# Side-chain changes in a minibinder against a Demequina roadblock/LC7 protein

The target is a roadblock/LC7 domain-containing protein from Demequina, possibly represented here by a single domain. The site is a largely helical surface with neighbouring loops, and the binder has 87 residues. All structures and changes in binding described here come from computation, not from measurement.

Target sequence: MIDRQHVESLVAPLRECDDVERVIVATADGIAYVDDATLVDRERGAASVASLMGVVELTARSLGVADLQGAVIHGREHEIISRTVAEAFLIVVVARRGDGRDSVYRELRRAAAAMENLVSERAAH

Starting binder: MAEYKIKSLEDLSPEDRKRVERYERVAKRYKERAKASKDPDDKSFYRSVAAYLDLAAEYGPQTPKEAKIYDRFASRAEKILKRDAAQ

Computed backbone of the complex, before any changes:
């Protein structure tokens, strides 16, 4: 089992981005590791993002696209940016649309890479 | 037909067929809950979970890893439903 506190430290820089309003780290089967919401909202949040990515992946598969790394949902004032990590984890960011978008993507990429390394370390044993 | 092969439901093992039936049952319970809910956020949540489980059931697990992910997700979905019913 991956340590929740370690995951929180890996995504802390992403949380600190100016436009970022929420960071969720969850498993593909809907278990929350990180979410800024209450416990009740945390469970629904994790199930929601797992459902979103599950539908996206299955839809992409039927369109002949495999190996999805993530998805971006564009709203009028916000974006939801998701990234799949090591096939088992999802990092999802809710961010305001703004000039800091490059910084959010950069920190998300860094967090995803750190998570992949963490998962690889645990899988080696 | 494509590089991307999907087993038909007829070709599923008895175990995978039982999995598909479970996903359908959980999806049905979520759709019923969505229909009964007056809060649009609740309706949206329940419909999203049901949509995923319906698609998982339609395709069936294609690998043992998929079966594990779907089974665990279905269990999580049932836990949430039970919790929500207790409130």
């Amino acid at each position: 089992m991956i340590d929740r506190q370690h995951v929180e430290s890996l995504v802390a820089p992403l949380r600190e981005c100016d436009d970022v309003e929420r960071v969720i780290v969850a498993t593909a089967d809907g278990i929350a590791y990180v979410d800024d919401a209450t416990l009740v909202d945390r469970e629904r949040g994790a199930a929601s993002v797992a459902s979103l990515m599950g539908v996206v992946e299955l839809t992409a598969r039927s369109l002949g696209v495999a190996d999805l790394q993530g998805a971006v949902i564009h709203g009028r004032e916000h974006e939801i940016i998701s990234r799949t990590v090591a096939e088992a984890f999802l990092i999802v960011v809710v961010a305001r649309r703004g000039d800091g978008r490059d910084s959010v993507y950069r920190e998300l990429r860094r967090a995803a890479a750190a998570m992949e390394n963490l998962v690889s370390e645990r899988a080696a044993h | 037909m494509a590089e991307y092969k999907i087993k038909s439901l007829e070709d599923l093992s008895p175990e995978d067929r039982k999995r598909v039936e479970r996903y359908e049952r959980v999806a049905k319970r979520y759709k019923e809950r969505a229909k009964a809910s007056k809060d649009p956020d609740d309706k949206s949540f329940y419909r999203s979970v049901a949509a995923y489980l319906d698609l998982a059931a339609e395709y069936g697990p294609q690998t043992p890893k998929e079966a594990k992910i779907y089974d665990r997700f279905a269990s999580r979905a049932e836990k949430i439903l039970k919790r929500d019913a207790a409130q």

The middle of the target site is small or nonpolar (Ala47, Ala50, Ser51, Gly54, Val55, Leu58). Charged target residues surround it, including Asp29, Glu43, Arg44, Glu57 and Arg61. The binder faces this surface mainly with its second and third helices. Every change is made to the binder, and each design is compared with the best design so far.

## Y70W and R72S

Together, Y70W and R72S are predicted to boost binding over the starting design. Both lie in helix 3. Tyr70 only grazes the target's Leu58, whereas the larger Trp70 rests against it. Ser72 keeps arginine's contact with the target's Asp29 and adds a hydrogen bond. Either could account for the gain, and both are carried forward.

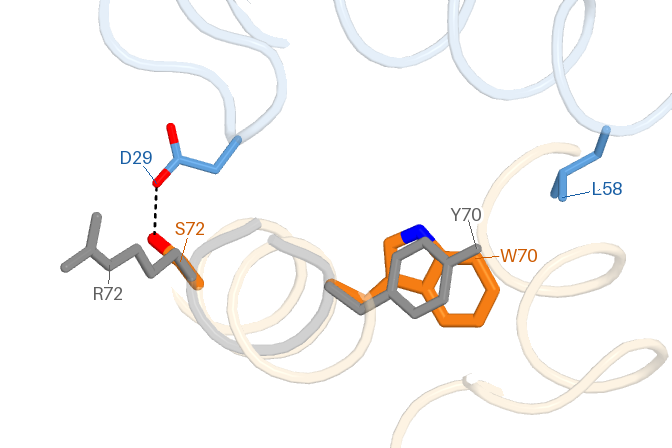
R72S and Y70W are shown near target Asp29 and Leu58, with old side chains gray, new ones orange and target residues blue. These views use one predicted model apiece and draw its polar contacts as dashes; the text goes by what most predictions agree on, which may be fewer bonds.

## L55M and F73M

The L55M and F73M pair is predicted to diminish binding. In helix 2, Met55 retains target Val55 and also reaches Leu58. In helix 3, however, Phe73 covers the target's Asp29, Ala47 and Ala50, while Met73 meets only Ala47. A flexible chain may fill this patch less well than a broad ring. Neither change is kept.

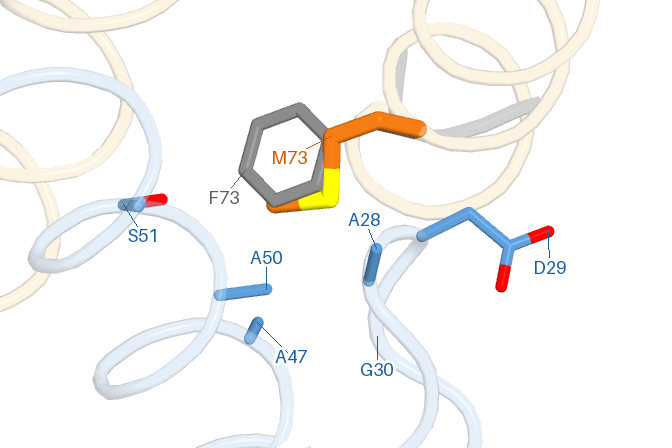
F73M is shown with target residues including Asp29, Ala47 and Ala50.

## A56V and I69R

Introducing A56V and I69R is predicted to be advantageous. Arg69, in helix 3, preserves isoleucine's packing against the target's Ala28 and Asp29 and adds a salt bridge to Glu57, the likeliest source of the gain. Val56 in helix 2, like alanine, hardly reaches target Leu58, which now meets the binder's Leu55 instead of Tyr52. This becomes the best design so far.

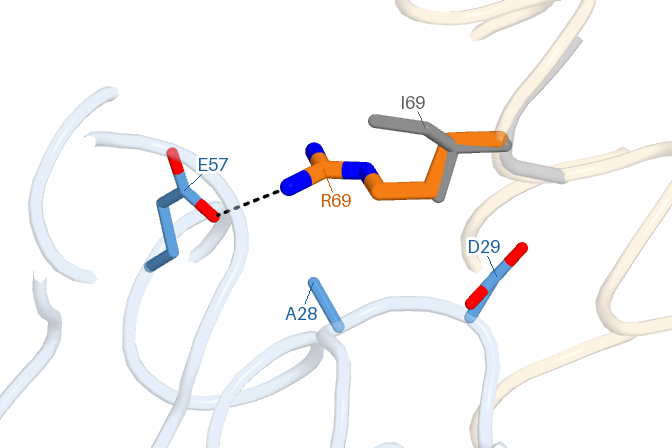
I69R is shown beside target Ala28, Asp29 and Glu57.

## E3A, Y30F, E66D and K79R

The combination of E3A, Y30F, E66D and K79R is predicted to boost binding. Glu3, in the N-terminal loop, has no lasting target contact, but Ala3 nestles against the target's Arg61 and forms a hydrogen bond between their backbones. In helix 3, Asp66 maintains the salt bridge to Arg61 and Arg79 brushes target Glu43. Position 30 in helix 1 stays off the interface.

The binder's Tyr59 also gains target Ser62, while Arg69 leaves Asp29. The loop contact may help, though no change is isolated. All four are retained.

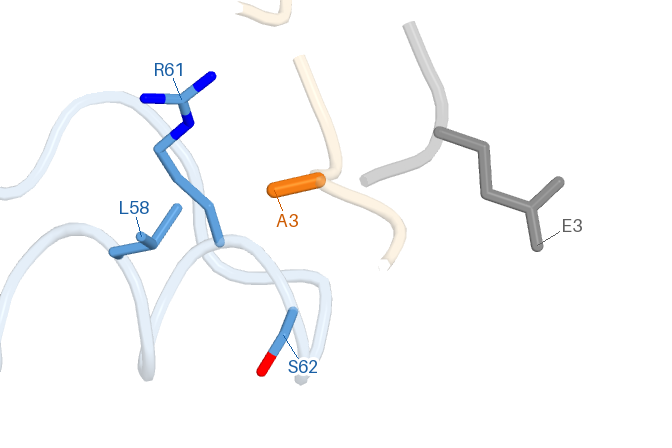
E3A is shown near target Leu58, Arg61 and Ser62, with the old binder laid onto the new pose.

## Y46F, L55Y, D66I and I80T

Y46F, L55Y, D66I and I80T are together predicted to be severely damaging, and the binder's placement becomes uncertain. Phe46 lacks the hydroxyl for a hydrogen bond to target Arg44, and Ile66 lacks the charge to pair with Arg61. Tyr55 adds bulk where leucine meets target Val55 and Leu58, while Thr80 shortens the side chain facing Glu43. Any of these could contribute, and the set is dropped.

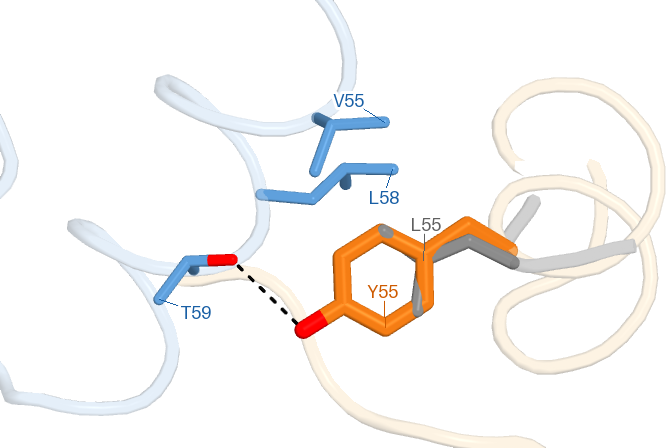
L55Y is shown with target Val55, Leu58 and Thr59.

## Q62M and R83H

With Q62M and R83H, binding is predicted to diminish sharply. Arg83 in helix 3 forms salt bridges with the target's Asp41 and Glu43. Histidine, shorter and mostly neutral, holds neither, and relief from the nearby positive charge of target Arg44 apparently does not compensate. Loop residue 62 loses its faint contact with target Arg61, and Ala3 also lets go of that arginine. Both changes are discarded.

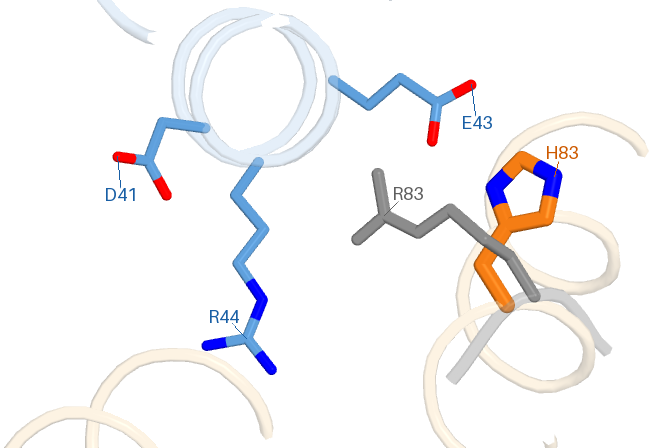
R83H is shown near target Asp41, Glu43 and Arg44.

## F45M and Y46F

Making F45M and Y46F in helix 2 is predicted to be damaging. Met45 still lies against the target's Arg44 but loses Ala47. Phe46 gives up tyrosine's hydrogen bond to Arg44 and has no stable contact left. The binder's Arg83 also loses target Asp41, suggesting a looser fit at this end of the site. The original residues stay.

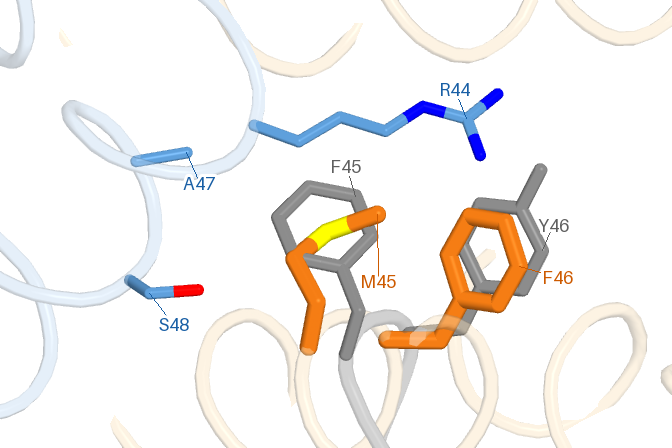
F45M and Y46F are shown with target Arg44, Ala47 and Ser48.

## M1L and R83K

A design carrying M1L and R83K is predicted to diminish binding greatly. Lys83 pairs with the target's Glu43 but not Asp41, perhaps because one amino group spans two acids less readily than arginine's guanidinium. At the N-terminus, Leu1 loses methionine's backbone hydrogen bond to target Arg61, and Ala3 stops packing there. Both ends of the interface lose contacts, and neither change is adopted.

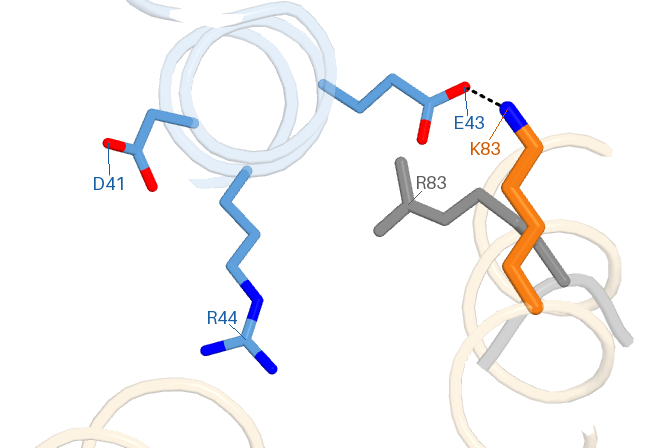
R83K is shown beside target Asp41, Glu43 and Arg44.

## D42T and V49A

D42T with V49A, both in helix 2, is predicted to be highly damaging. Thr42 touches and hydrogen-bonds to the target's Arg44, but cannot reproduce aspartate's salt bridge. Position 49 only skims target Ser51 in either form. The binder's Phe73 trades target Asp29 for Ser51, and Phe45 gains Ser48. The lost charge pair is a plausible cause, and the design is set aside.

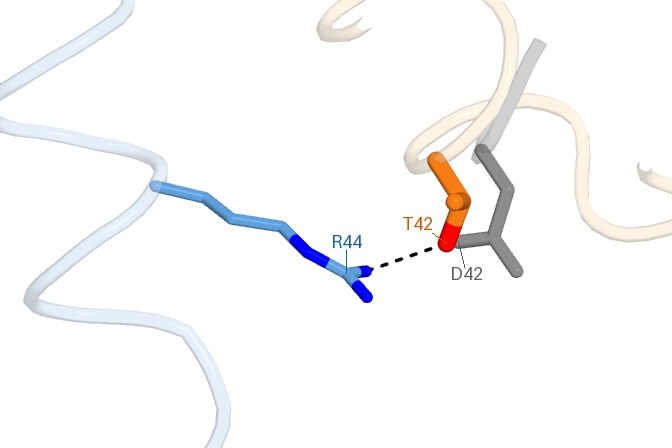
D42T is shown next to target Arg44.

## R79E and R83K

Pairing R79E with R83K is predicted to diminish binding. Lys83 again bridges only to the target's Glu43. Glu79 loses arginine's light contact with that residue and brings negative charge toward an acidic patch. Elsewhere in helix 3, Arg76 leaves target Gly30 and Ile80 leaves Glu43. Both lysine designs are consistent with a preference for arginine at position 83, so this pair is not kept.

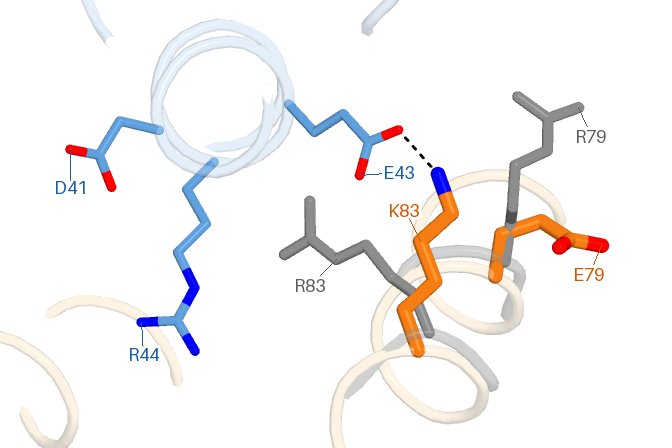
R83K and R79E are shown with target Asp41, Glu43 and Arg44.

## A3K and D42T

For A3K combined with D42T, the predicted effect is severely damaging. Thr42 again offers the target's Arg44 a hydrogen bond in place of a salt bridge. Lys3 loses both the packing and the backbone bond to target Arg61, although the binder's Tyr4 now engages that residue. Neither glutamate nor lysine holds on at position 3, which suggests that small size matters more than charge. Ala3 and Asp42 remain.

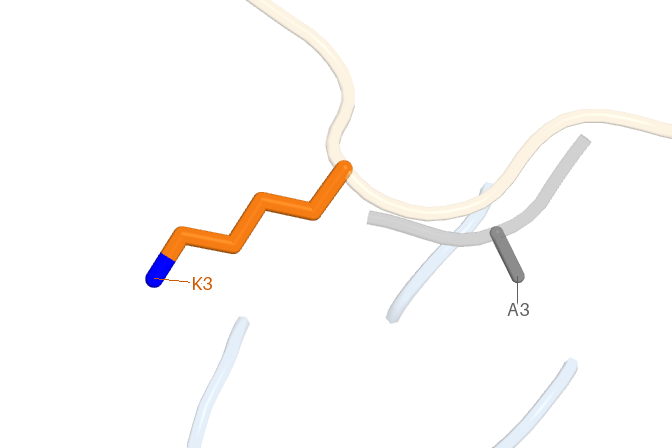
A3K is shown with the old binder laid onto the new pose and no target residue near enough to draw.

## Y52H, Y59G, R69M and R76M

Changing Y52H, Y59G, R69M and R76M at once is predicted to diminish binding drastically, with no reliable model of the complex. In helix 2, Tyr52 had covered the target's Ser51, Gly54 and Val55, and Tyr59 had covered Leu58 and Ser62. Histidine is smaller and glycine has no side chain. In helix 3, Met69 cannot pair with target Glu57, and Met76 replaces an arginine lying on Gly30 and Ile31. These effects cannot be separated, and all four changes are dropped.

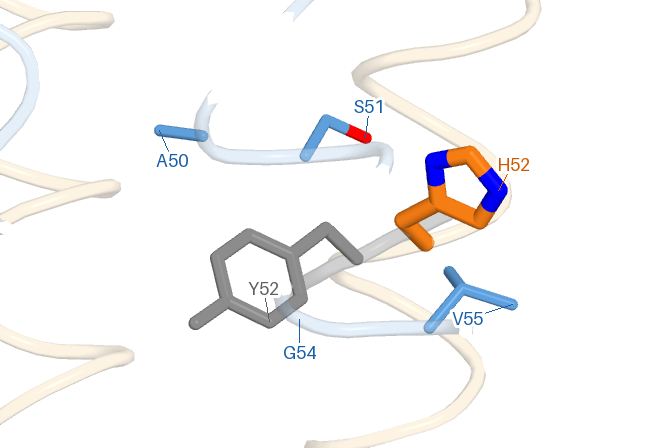
Y52H is shown with target Ala50, Ser51, Gly54 and Val55.

## Y59F and R69I

The changes Y59F and R69I are predicted to be very damaging. Phe59 keeps the target's Leu58 but loses Ser62. Ile69 packs against target Ala28 and Asp29 without the Glu57 salt bridge, and Ala3 loses its backbone bond to Arg61. This mirrors the earlier gain with I69R and supports a role for that charge pair. Neither change is carried forward.

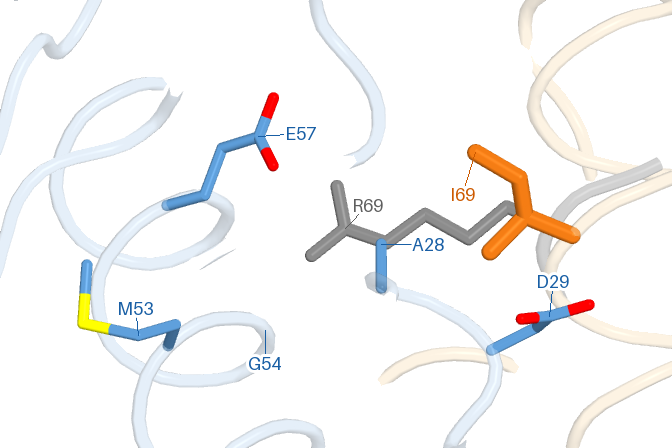
R69I is shown among target residues including Ala28, Asp29 and Glu57.

## D66W and R69F

Placing D66W and R69F in helix 3 is predicted to diminish binding steeply, and no dependable pose emerges. The original residues form salt bridges with the target's Arg61 and Glu57, respectively. Neutral rings can supply neither and may also crowd the surface. The best design so far is unchanged.

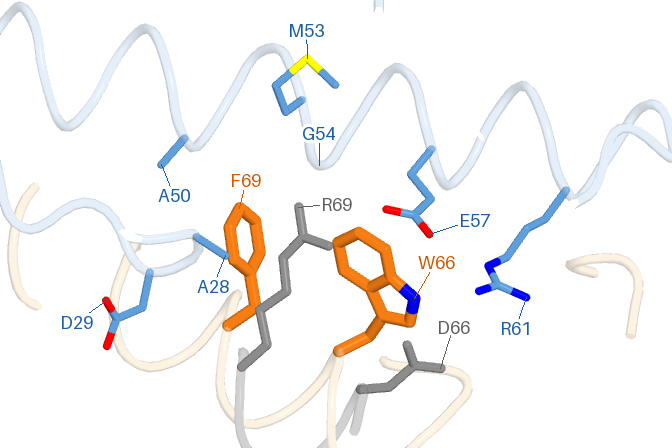
R69F and D66W are shown with target residues including Ala28, Glu57 and Arg61.

## Y52H, R76A, R83H and D84N

Taken together, Y52H, R76A, R83H and D84N are predicted to be strongly damaging, leaving the bound position unresolved. His83 and Asn84 remove the charges that paired with the target's Asp41, Glu43 and Arg44. Ala76 cuts back the side chain resting on target Gly30 and Ile31, and His52 again shrinks the central ring. No single cause stands out, and none is retained.

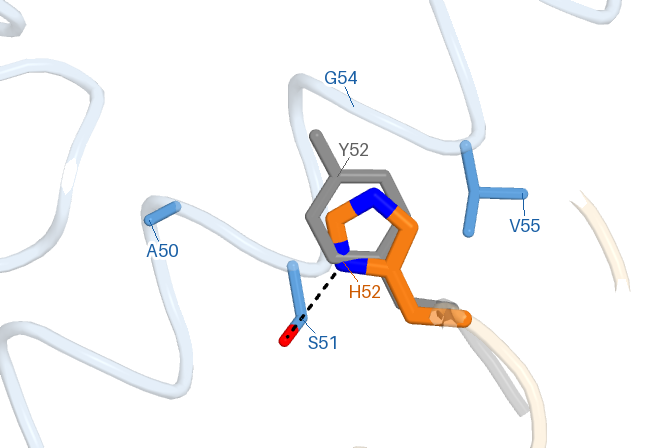
Y52H is shown facing target Ala50, Ser51, Gly54 and Val55.

## Y4Q and I80L

Y4Q alongside I80L is predicted to boost binding. In helix 3, Leu80 packs against the target's Arg44, whereas isoleucine met Glu43. Leucine may suit the aliphatic part of that arginine, and it generally favors helices. Loop position 4 has no persistent target contact before or after, and the binder's Phe73 loses target Ala47, so the contacts explain the gain only partly. Both changes are adopted.

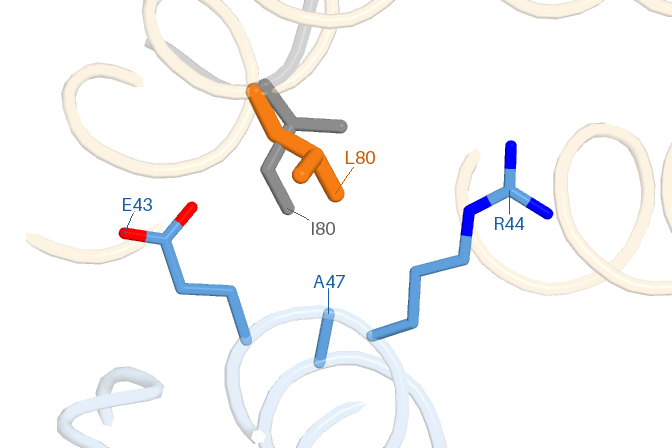
I80L is shown near target Glu43, Arg44 and Ala47.

## F45K and R69E

Combining F45K and R69E is predicted to be deeply damaging, and the binder cannot be placed with confidence. Lys45 puts a positive charge where phenylalanine lay against the target's Arg44 and Ala47. Glu69 puts a negative charge where arginine paired with target Glu57. Repulsion at either position is plausible, and both changes are discarded.

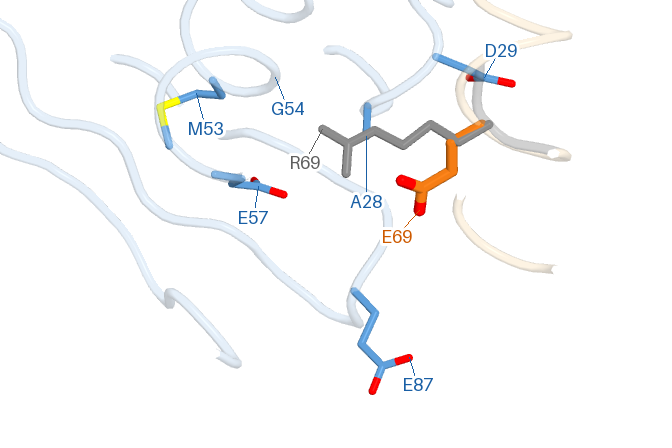
R69E is shown with target residues including Asp29 and Glu57, with the variant laid onto the earlier design's pose.

## The final design

The best design overall carries E3A, Y4Q, Y30F, A56V, E66D, I69R, Y70W, R72S, K79R and I80L. It is predicted to bind far better than the starting design, and its interface is modelled with confidence.

Final binder: MAAQKIKSLEDLSPEDRKRVERYERVAKRFKERAKASKDPDDKSFYRSVAAYLDLVAEYGPQTPKDAKRWDSFASRAERLLKRDAAQ

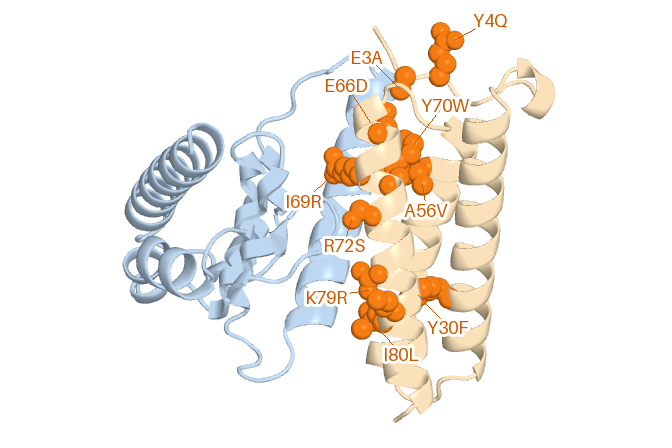
The final complex is shown with the target pale blue, the binder pale orange and side chains that differ from the start as orange spheres.

## What this target wants from a binder

Because the changes come in groups, preferences at single positions are inferences. The predictions favor broad aromatic or nonpolar side chains over the middle of the site. The binder's Phe45, Tyr52 and Phe73 cover small target residues, while Leu55, Tyr59 and Trp70 gather around target Leu58.

Around this center, they favor complementary charges. The binder's Arg69 pairs with target Glu57, Arg83 with Asp41 and Glu43, Asp66 with Arg61, and Lys65 with Glu87. Target Arg44 takes salt bridges from the binder's Asp42 and Asp84, a hydrogen bond from Tyr46 and packing from Leu80. The binder's small Ala3 and Ser72 fit against target Arg61 and Asp29, respectively, and its long Arg76 lies over Gly30 and Ile31.

The predictions argue against neutralizing or reversing these charges, replacing the binder's Arg83 even with lysine, exchanging its interface rings for smaller or more flexible side chains, removing the hydroxyls of Tyr46 or Tyr59, and placing a long charged residue at position 3.